User: The target is a recombinase family protein from Eubacteriales: MDKKVQKRIAFGYNRGFSNNIEINELQAMTVKLIYELYADGESMGSISARFESCSIPSPYNNPKWGKQAISKILSYERYIGDENYPKIIDEELINRVQRVRLEKAK

The starting design is a 73-residue minibinder: MSRAVLRRTYRLAEELVGKVEGKADPKDIKEVKRLLREFKRAIDNGDSRRAERLLKKIYRALGKIMDKIVENQ

This is the structural model for those sequences.
């Protein structure tokens, strides 16, 4: 089954000339940094505040991030890559994030 | 930010610069490379407050580079 390409491009990606999905390199760097900070033990609120103070661009061209935006990025399944979406987050980093999420749920 | 995360961030920024260097304005590349050297020194010296201030500047410099590349496409 062909996976549908979403109308709205997820943070970290661009739509290319052939309507293909390409990596947005700066946004992908930001996605990776979110995963690293969370895996290192920072809260979603702390990550949001840090990104705002560093003027890191949000998904909406607005320096304000919010915990929900961070949470959405941390839960987005396609960053591991599939037929249509290039990989941004490797399996090792996803596993580290999942371990932290499980520990916090206890 | 921990030193480990700062070091990973440095490597990510360095990789990004390498990917775009051939398409970017040489003056912009020179500036971001200068900032990255300062960033690495701050990390190595354990000056995380300075490292985070430099990260803000690096994001601005990278954003400028990416915007110019898009404009030229």

Where does it sit on the target?

Reply: Binder helices 1 and 3 lie against a mostly helical site. The target offers nonpolar side chains, including Leu26, Met29, Leu37 and the loop residues Ile56 and Pro57, alongside charged Glu25, Lys32, Glu36, Asp40 and Arg50. All structures and binding effects here are computed, and would take experiments to confirm.

User: Taking this design as the parent, what do the mutations K19H and E52Q do together?

Reply: The predicted effect is strongly negative. In the parent, binder Lys19 forms a salt bridge with target Glu25, and binder Glu52 forms one with target Arg50. Both disappear and the binder shifts: His19 lands by target Glu36, Leu37 and Asp40, while Gln52 has no lasting partner. The charge pairs may help position the helices, but their separate roles are unresolved here.

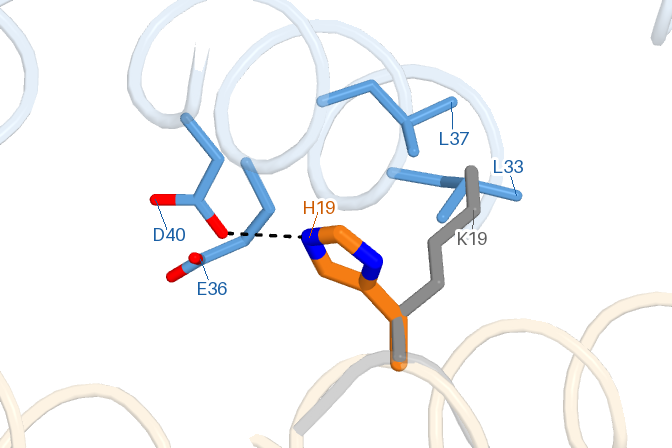
K19H near target Leu33, Glu36, Leu37 and Asp40, with the old binder laid onto the new pose; old side chains are gray, new ones orange and target residues blue. In every panel, a dashed line is a polar contact in that particular model; the discussion ignores those that don't recur across predictions.

User: What about T9I with Y10L, in helix 1?

Reply: This mutant comes out behind in the prediction. Binder Thr9 only grazes target Met29 and Leu33, whereas Ile9 rests against Leu33. Position 10 makes no consistent contact either way. Binder Val5 loses target Glu36 and binder Leu12 loses Met29, so the helix may seat differently, though neither mutation can be singled out.

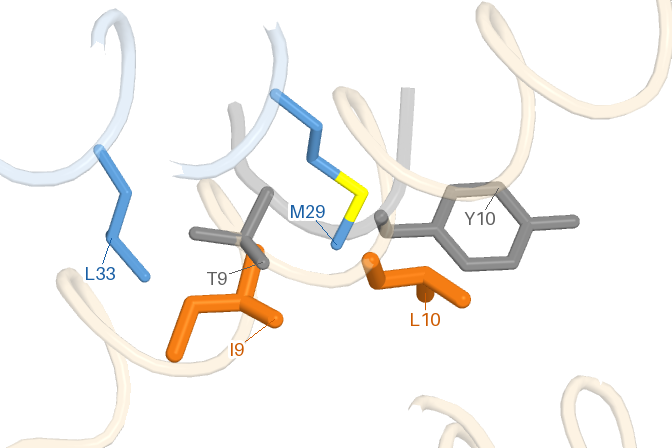
T9I and Y10L, with target Met29 and Leu33.

User: And E52G by itself?

Reply: Its predicted effect is negative. Glycine gives up the salt bridge to target Arg50, and the binder's N-terminal residues lose contacts with target Glu36, Leu37 and Asp40. Losing the charge pair is a plausible cause, and glycine's flexibility could also weaken helix 3.

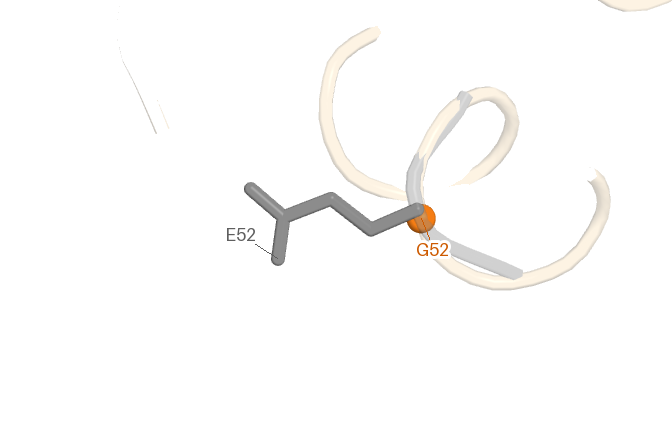
E52G, with the old binder laid onto the new pose and no target residue close enough to draw.

User: How does L12E fare?

Reply: It comes out level in the prediction, so the parent stays. Like binder Leu12, Glu12 lies against target Met29 and Lys32, and it adds a salt bridge to Lys32. That pairing may offset the cost of putting a charge beside methionine.

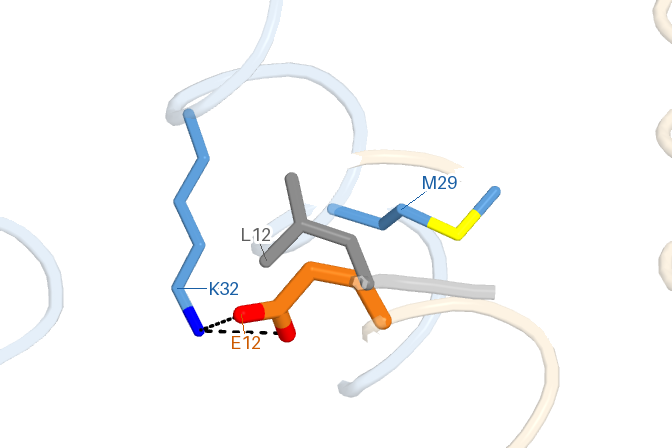
L12E beside target Met29 and Lys32.

User: What happens with Y59D, in helix 3?

Reply: The mutant falls far behind in the prediction. Binder Tyr59 nestles among target Leu26, Met29, Ile56 and Pro57 and hydrogen bonds to Thr30. Asp59 merely brushes target Cys54, Ser55 and Ile56. A short, charged side chain seems a poor substitute for a ring covering this nonpolar patch.

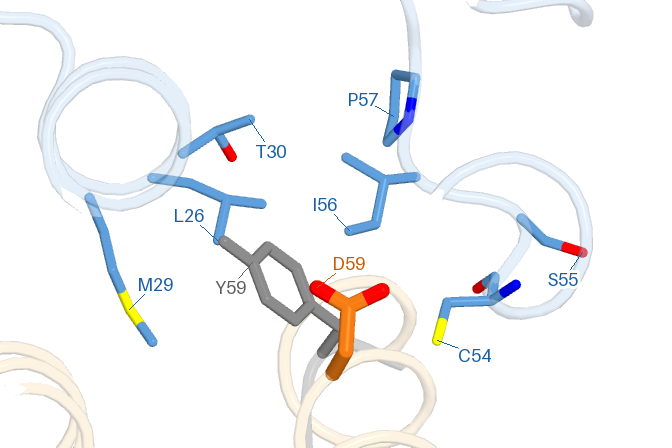
Y59D with target Leu26, Met29, Thr30 and Cys54 through Pro57.

User: And R8Y combined with L16P?

Reply: Together they have a negative predicted effect. Binder Tyr8 still touches target Glu36 but cannot keep arginine's salt bridge. Binder Pro16 retains target Glu25 while losing leucine's contact with Leu26. Proline lacks the backbone NH that a helix uses for hydrogen bonding, making it a suspect, though it is not tested alone.

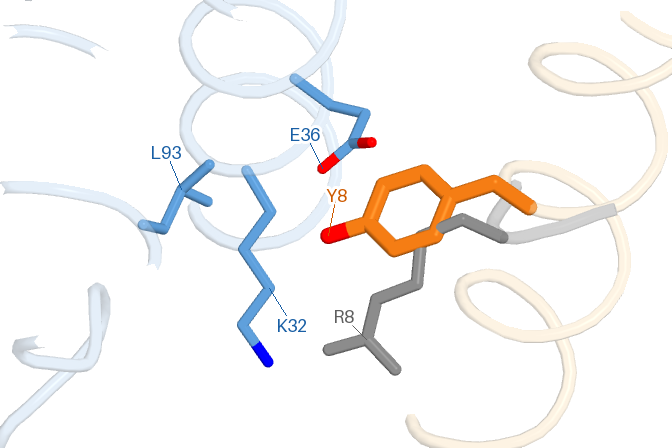
R8Y with target Lys32, Glu36 and Leu93.

User: What does L12I with A13L give?

Reply: A large negative predicted effect. The contacts explain little: binder position 12 still meets target Met29 and Lys32, position 13 still meets Met29, and binder Val5 loses target Glu36. A bulkier Leu13 might crowd Met29, or the branched Ile12 might suit the helix less well.

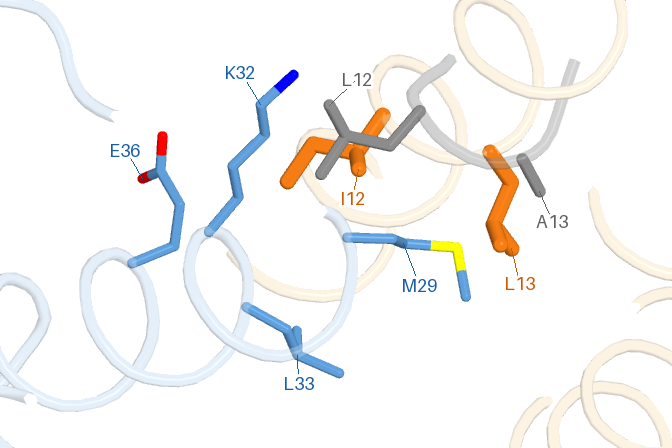
L12I and A13L with target Met29, Lys32, Leu33 and Glu36.

User: What about R8L alone?

Reply: The predicted effect is neutral, and the mutation is not kept. Binder Leu8 stays against target Glu36 without the salt bridge, so that charge pair looks dispensable. This also hints that losing it does not explain the R8Y and L16P result.

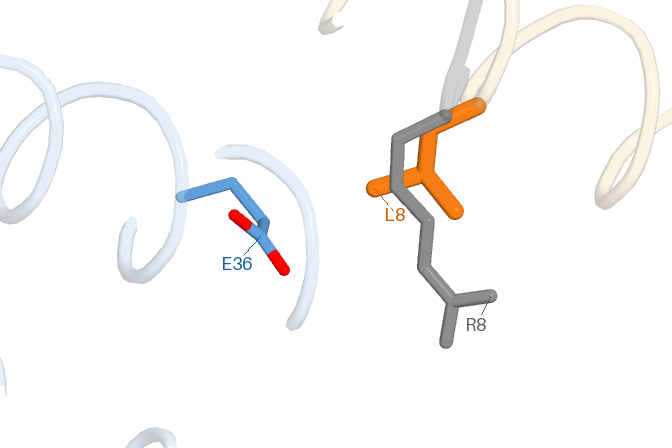
R8L next to target Glu36.

User: How does K56L do?

Reply: It comes out behind the parent in the prediction. Binder Lys56 and Leu56 both touch target Cys54, so the contacts offer no explanation. Leucine's branched shape may fit this spot less well than an unbranched chain.

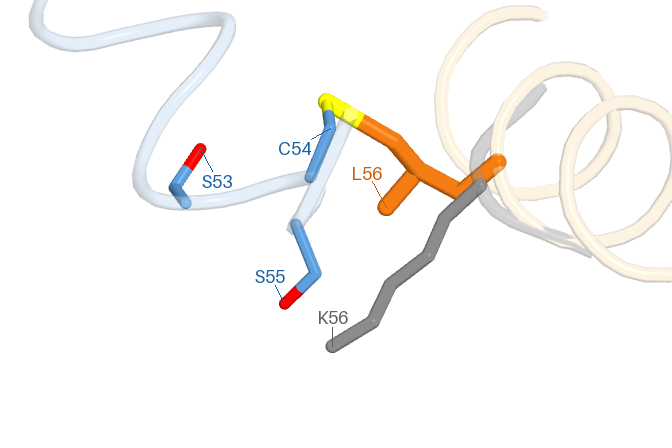
K56L with target Ser53, Cys54 and Ser55.

User: And S2P, at the start of helix 1?

Reply: Here the predicted effect is negative. Binder Ser2 hydrogen bonds to target Asp40, while Pro2 only skims target Glu42. Binder Val5 also loses Asp40. Proline has no hydrogen bond donor and restricts the backbone, either of which could alter how this end sits.

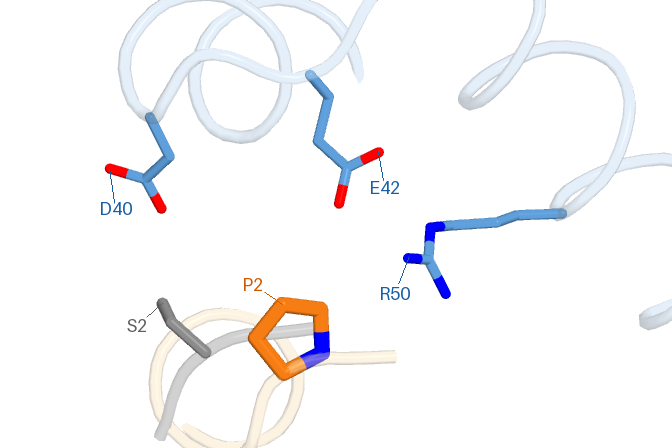
S2P with target Asp40, Glu42 and Arg50.

User: What does T9A do?

Reply: The mutant ties with the parent in the prediction and is set aside. Binder Ala9 settles against target Leu33, which threonine only grazes, and binder Glu52 gains target Cys54. Meanwhile, the binder's N-terminal contacts with target Glu36, Leu37 and Asp40 slip. Those same contacts vanish with E52G, so they probably do not explain that result alone.

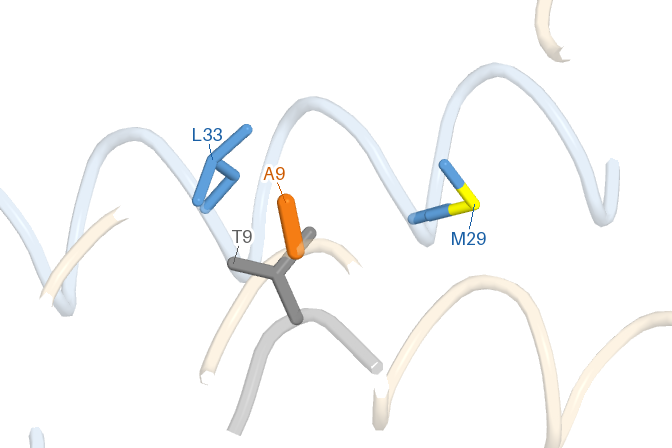
T9A with target Met29 and Leu33.

User: What if K56L is paired with L62V?

Reply: The pair comes out behind in the prediction. Binder Leu56 touches target Ser55 as well as Cys54. Binder Leu62 spans target Leu26 and Met29, but the shorter Val62 reaches only Leu26. Since K56L is already unfavorable alone, valine's share is uncertain.

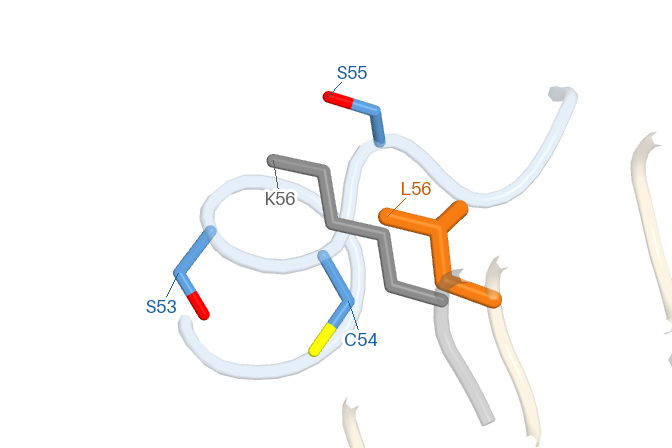
K56L, from the double mutant, with target Ser53, Cys54 and Ser55.

User: How about V5F, in helix 1?

Reply: The predicted effect is positive, and this mutant becomes the parent. Binder Val5 lies against target Glu36, Leu37 and Asp40. Phe5 instead reaches among target Leu33, Leu37, Arg50, Phe51, Cys54 and Ile56, a largely nonpolar pocket that a ring probably fills better. Binder Leu12 gains target Leu33 and binder Arg8 pairs with Asp40, while binder Met1 and Ser2 lose their earlier contacts.

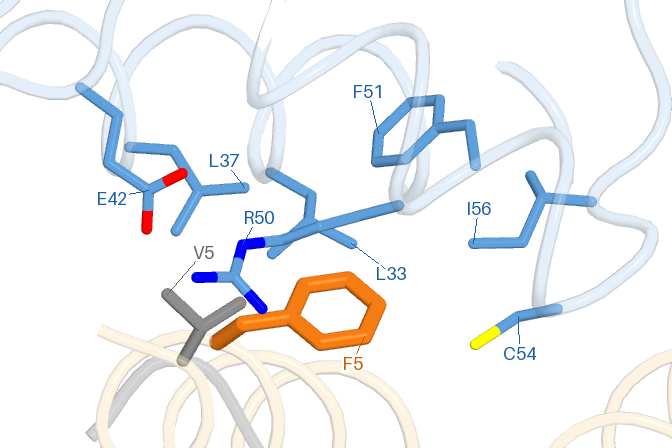
V5F with target Leu33, Leu37, Glu42, Arg50, Phe51, Cys54 and Ile56, the old binder laid onto the new pose.

User: From that parent, what do F5Q and L55R do?

Reply: Their predicted effect is heavily negative. The parent has binder Phe5 in its pocket and binder Leu55 against target Cys54, but the mutant cannot be placed reliably, so its contacts are unknown. Making both side chains polar plausibly removes a nonpolar anchor, though the pair cannot be separated.

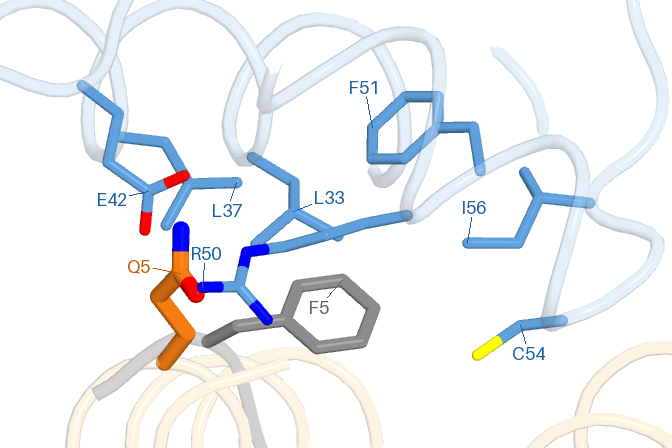
F5Q laid onto the parent's pose, with target Leu33, Leu37, Glu42, Arg50, Phe51, Cys54 and Ile56.

User: And M1S together with T9A?

Reply: This mutant comes out ahead in the prediction, and both mutations carry forward. Their own contacts hardly change: binder position 1 stays only loosely near target Glu42 and Arg50, and position 9 stays against Leu33. Binder Ser2 gains a hydrogen bond to target Arg50, while binder Lys56 loses Cys54. Smaller side chains may let helix 1 settle around Phe5. T9A is neutral on the earlier parent, but neither mutation is tested alone on this one.

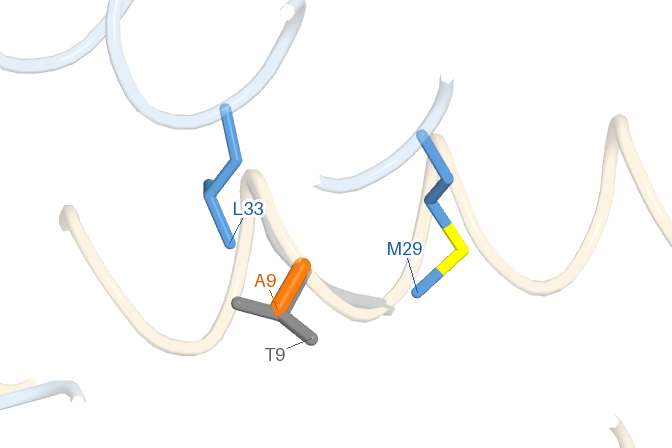
T9A, from the double mutant, with target Met29 and Leu33.

User: What does L55Y do in helix 3?

Reply: The prediction shows no real change, so Leu55 stays. Binder Tyr55 keeps target Cys54 and adds Ile56. However, binder Ser2, Ala9 and Leu12 lose contacts with target Arg50, Leu33 and Met29, respectively. The ring seems to trade contacts on one helix for contacts on the other.

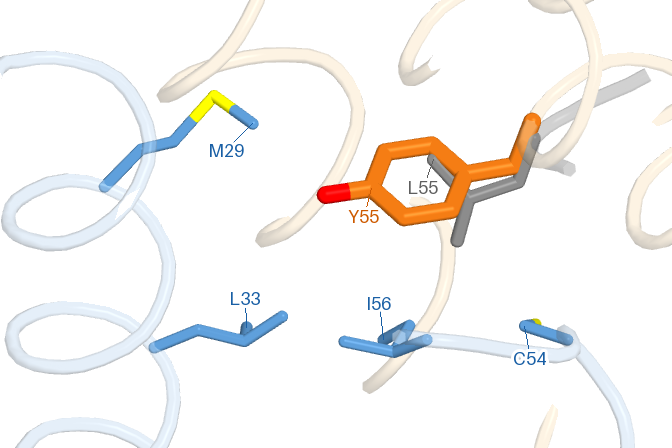
L55Y with target Met29, Leu33, Cys54 and Ile56.

User: How does K19R compare?

Reply: It finishes even with the parent in the prediction and is not adopted. Binder Arg19 preserves the salt bridge to target Glu25, but also sits near the like-charged target Lys32. Either positive side chain appears to serve.

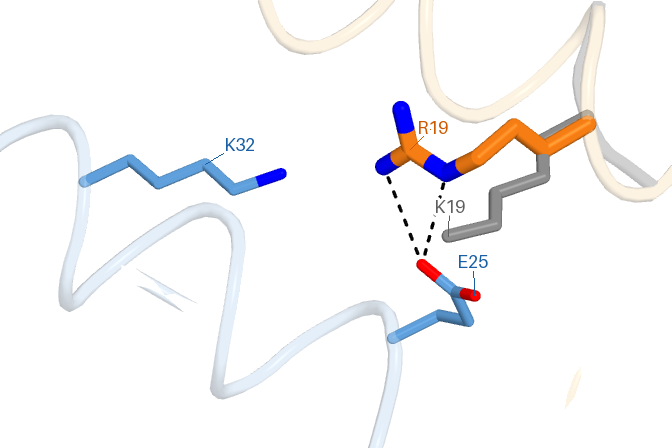
K19R with target Glu25 and Lys32.

User: And Y59W?

Reply: Its predicted effect is neutral, so tyrosine remains. Binder Trp59 covers target Leu26, Met29, Ile56 and Pro57 and also rests on Thr30 and Leu33, but lacks the hydrogen bond to Thr30. Binder Ala9 and Ala13 lose their contacts with Leu33 and Met29. Alongside Y59D, this suggests that a large ring matters more than the hydroxyl.

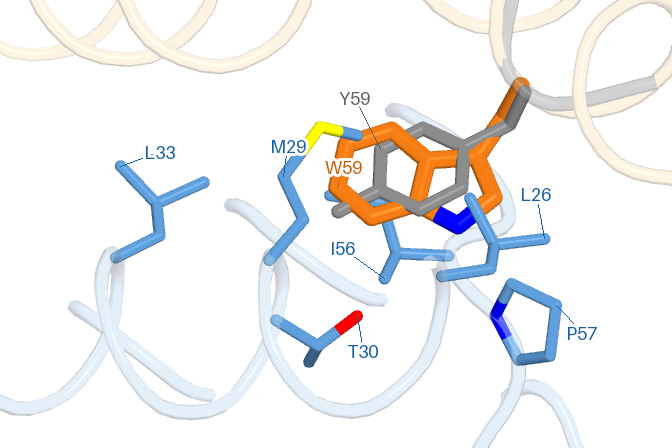
Y59W with target Leu26, Met29, Thr30, Leu33, Ile56 and Pro57.

User: What about K56M?

Reply: The prediction puts it on a par with the parent, which is retained. Binder Met56 touches target Ser55 just as Lys56 does, so the charge seems unnecessary here. Methionine is unbranched like lysine, which could explain why it is tolerated when leucine is not, although the parents differ.

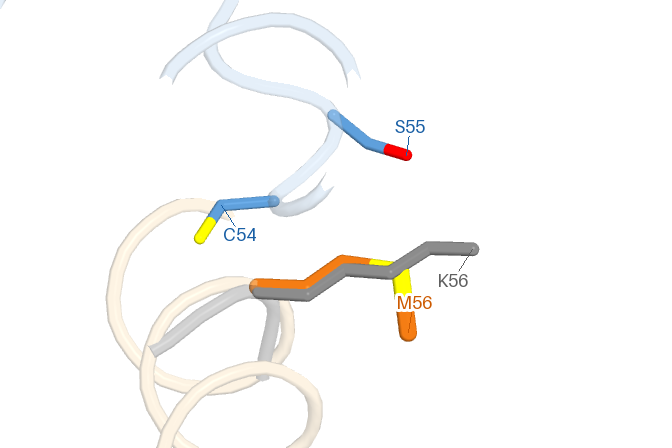
K56M with target Cys54 and Ser55.

User: Which design is best overall?

Reply: The one carrying M1S, V5F and T9A, which comes out far ahead of the start in the prediction, with a confidently modelled interface.

Its sequence is: SSRAFLRRAYRLAEELVGKVEGKADPKDIKEVKRLLREFKRAIDNGDSRRAERLLKKIYRALGKIMDKIVENQ

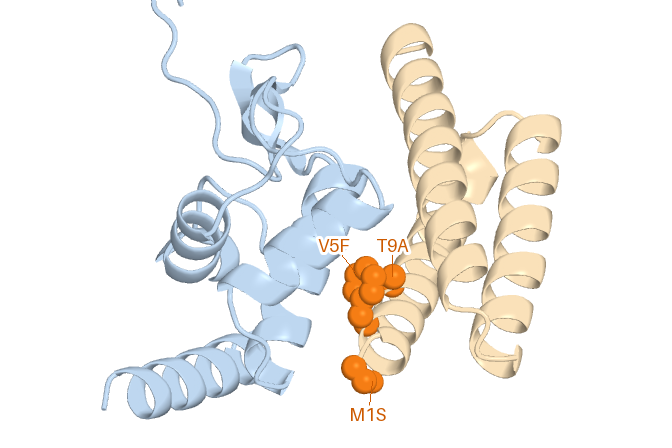
The whole final complex, with the target pale blue, the binder pale orange and side chains that differ from the start as orange spheres.

User: So what does this target want from a binder?

Reply: The predictions favor an aromatic anchor on each contacting helix. Binder Phe5 fills the pocket around target Leu33, Leu37 and Phe51, while tyrosine or tryptophan at binder position 59 covers target Leu26, Met29, Ile56 and Pro57.

Around these anchors, the best design keeps small alanines at binder positions 9 and 13 and leucines at 12, 16, 55 and 62, although 12 accepts glutamate and 55 tyrosine. Toward the edges, the predictions favor lysine or arginine at 19 facing target Glu25, glutamate at 52, and an unbranched chain at 56. Small serines at 1 and 2 fit, with Ser2 bonding to target Arg50, and the charge at 8 appears optional.

They argue against aspartate at binder position 59, glycine at 52, leucine at 56 and proline at 2. With less certainty, because the evidence comes from paired mutations, they also discourage polar replacements at 5 and 55, extra bulk at 9 or 13, and proline at 16.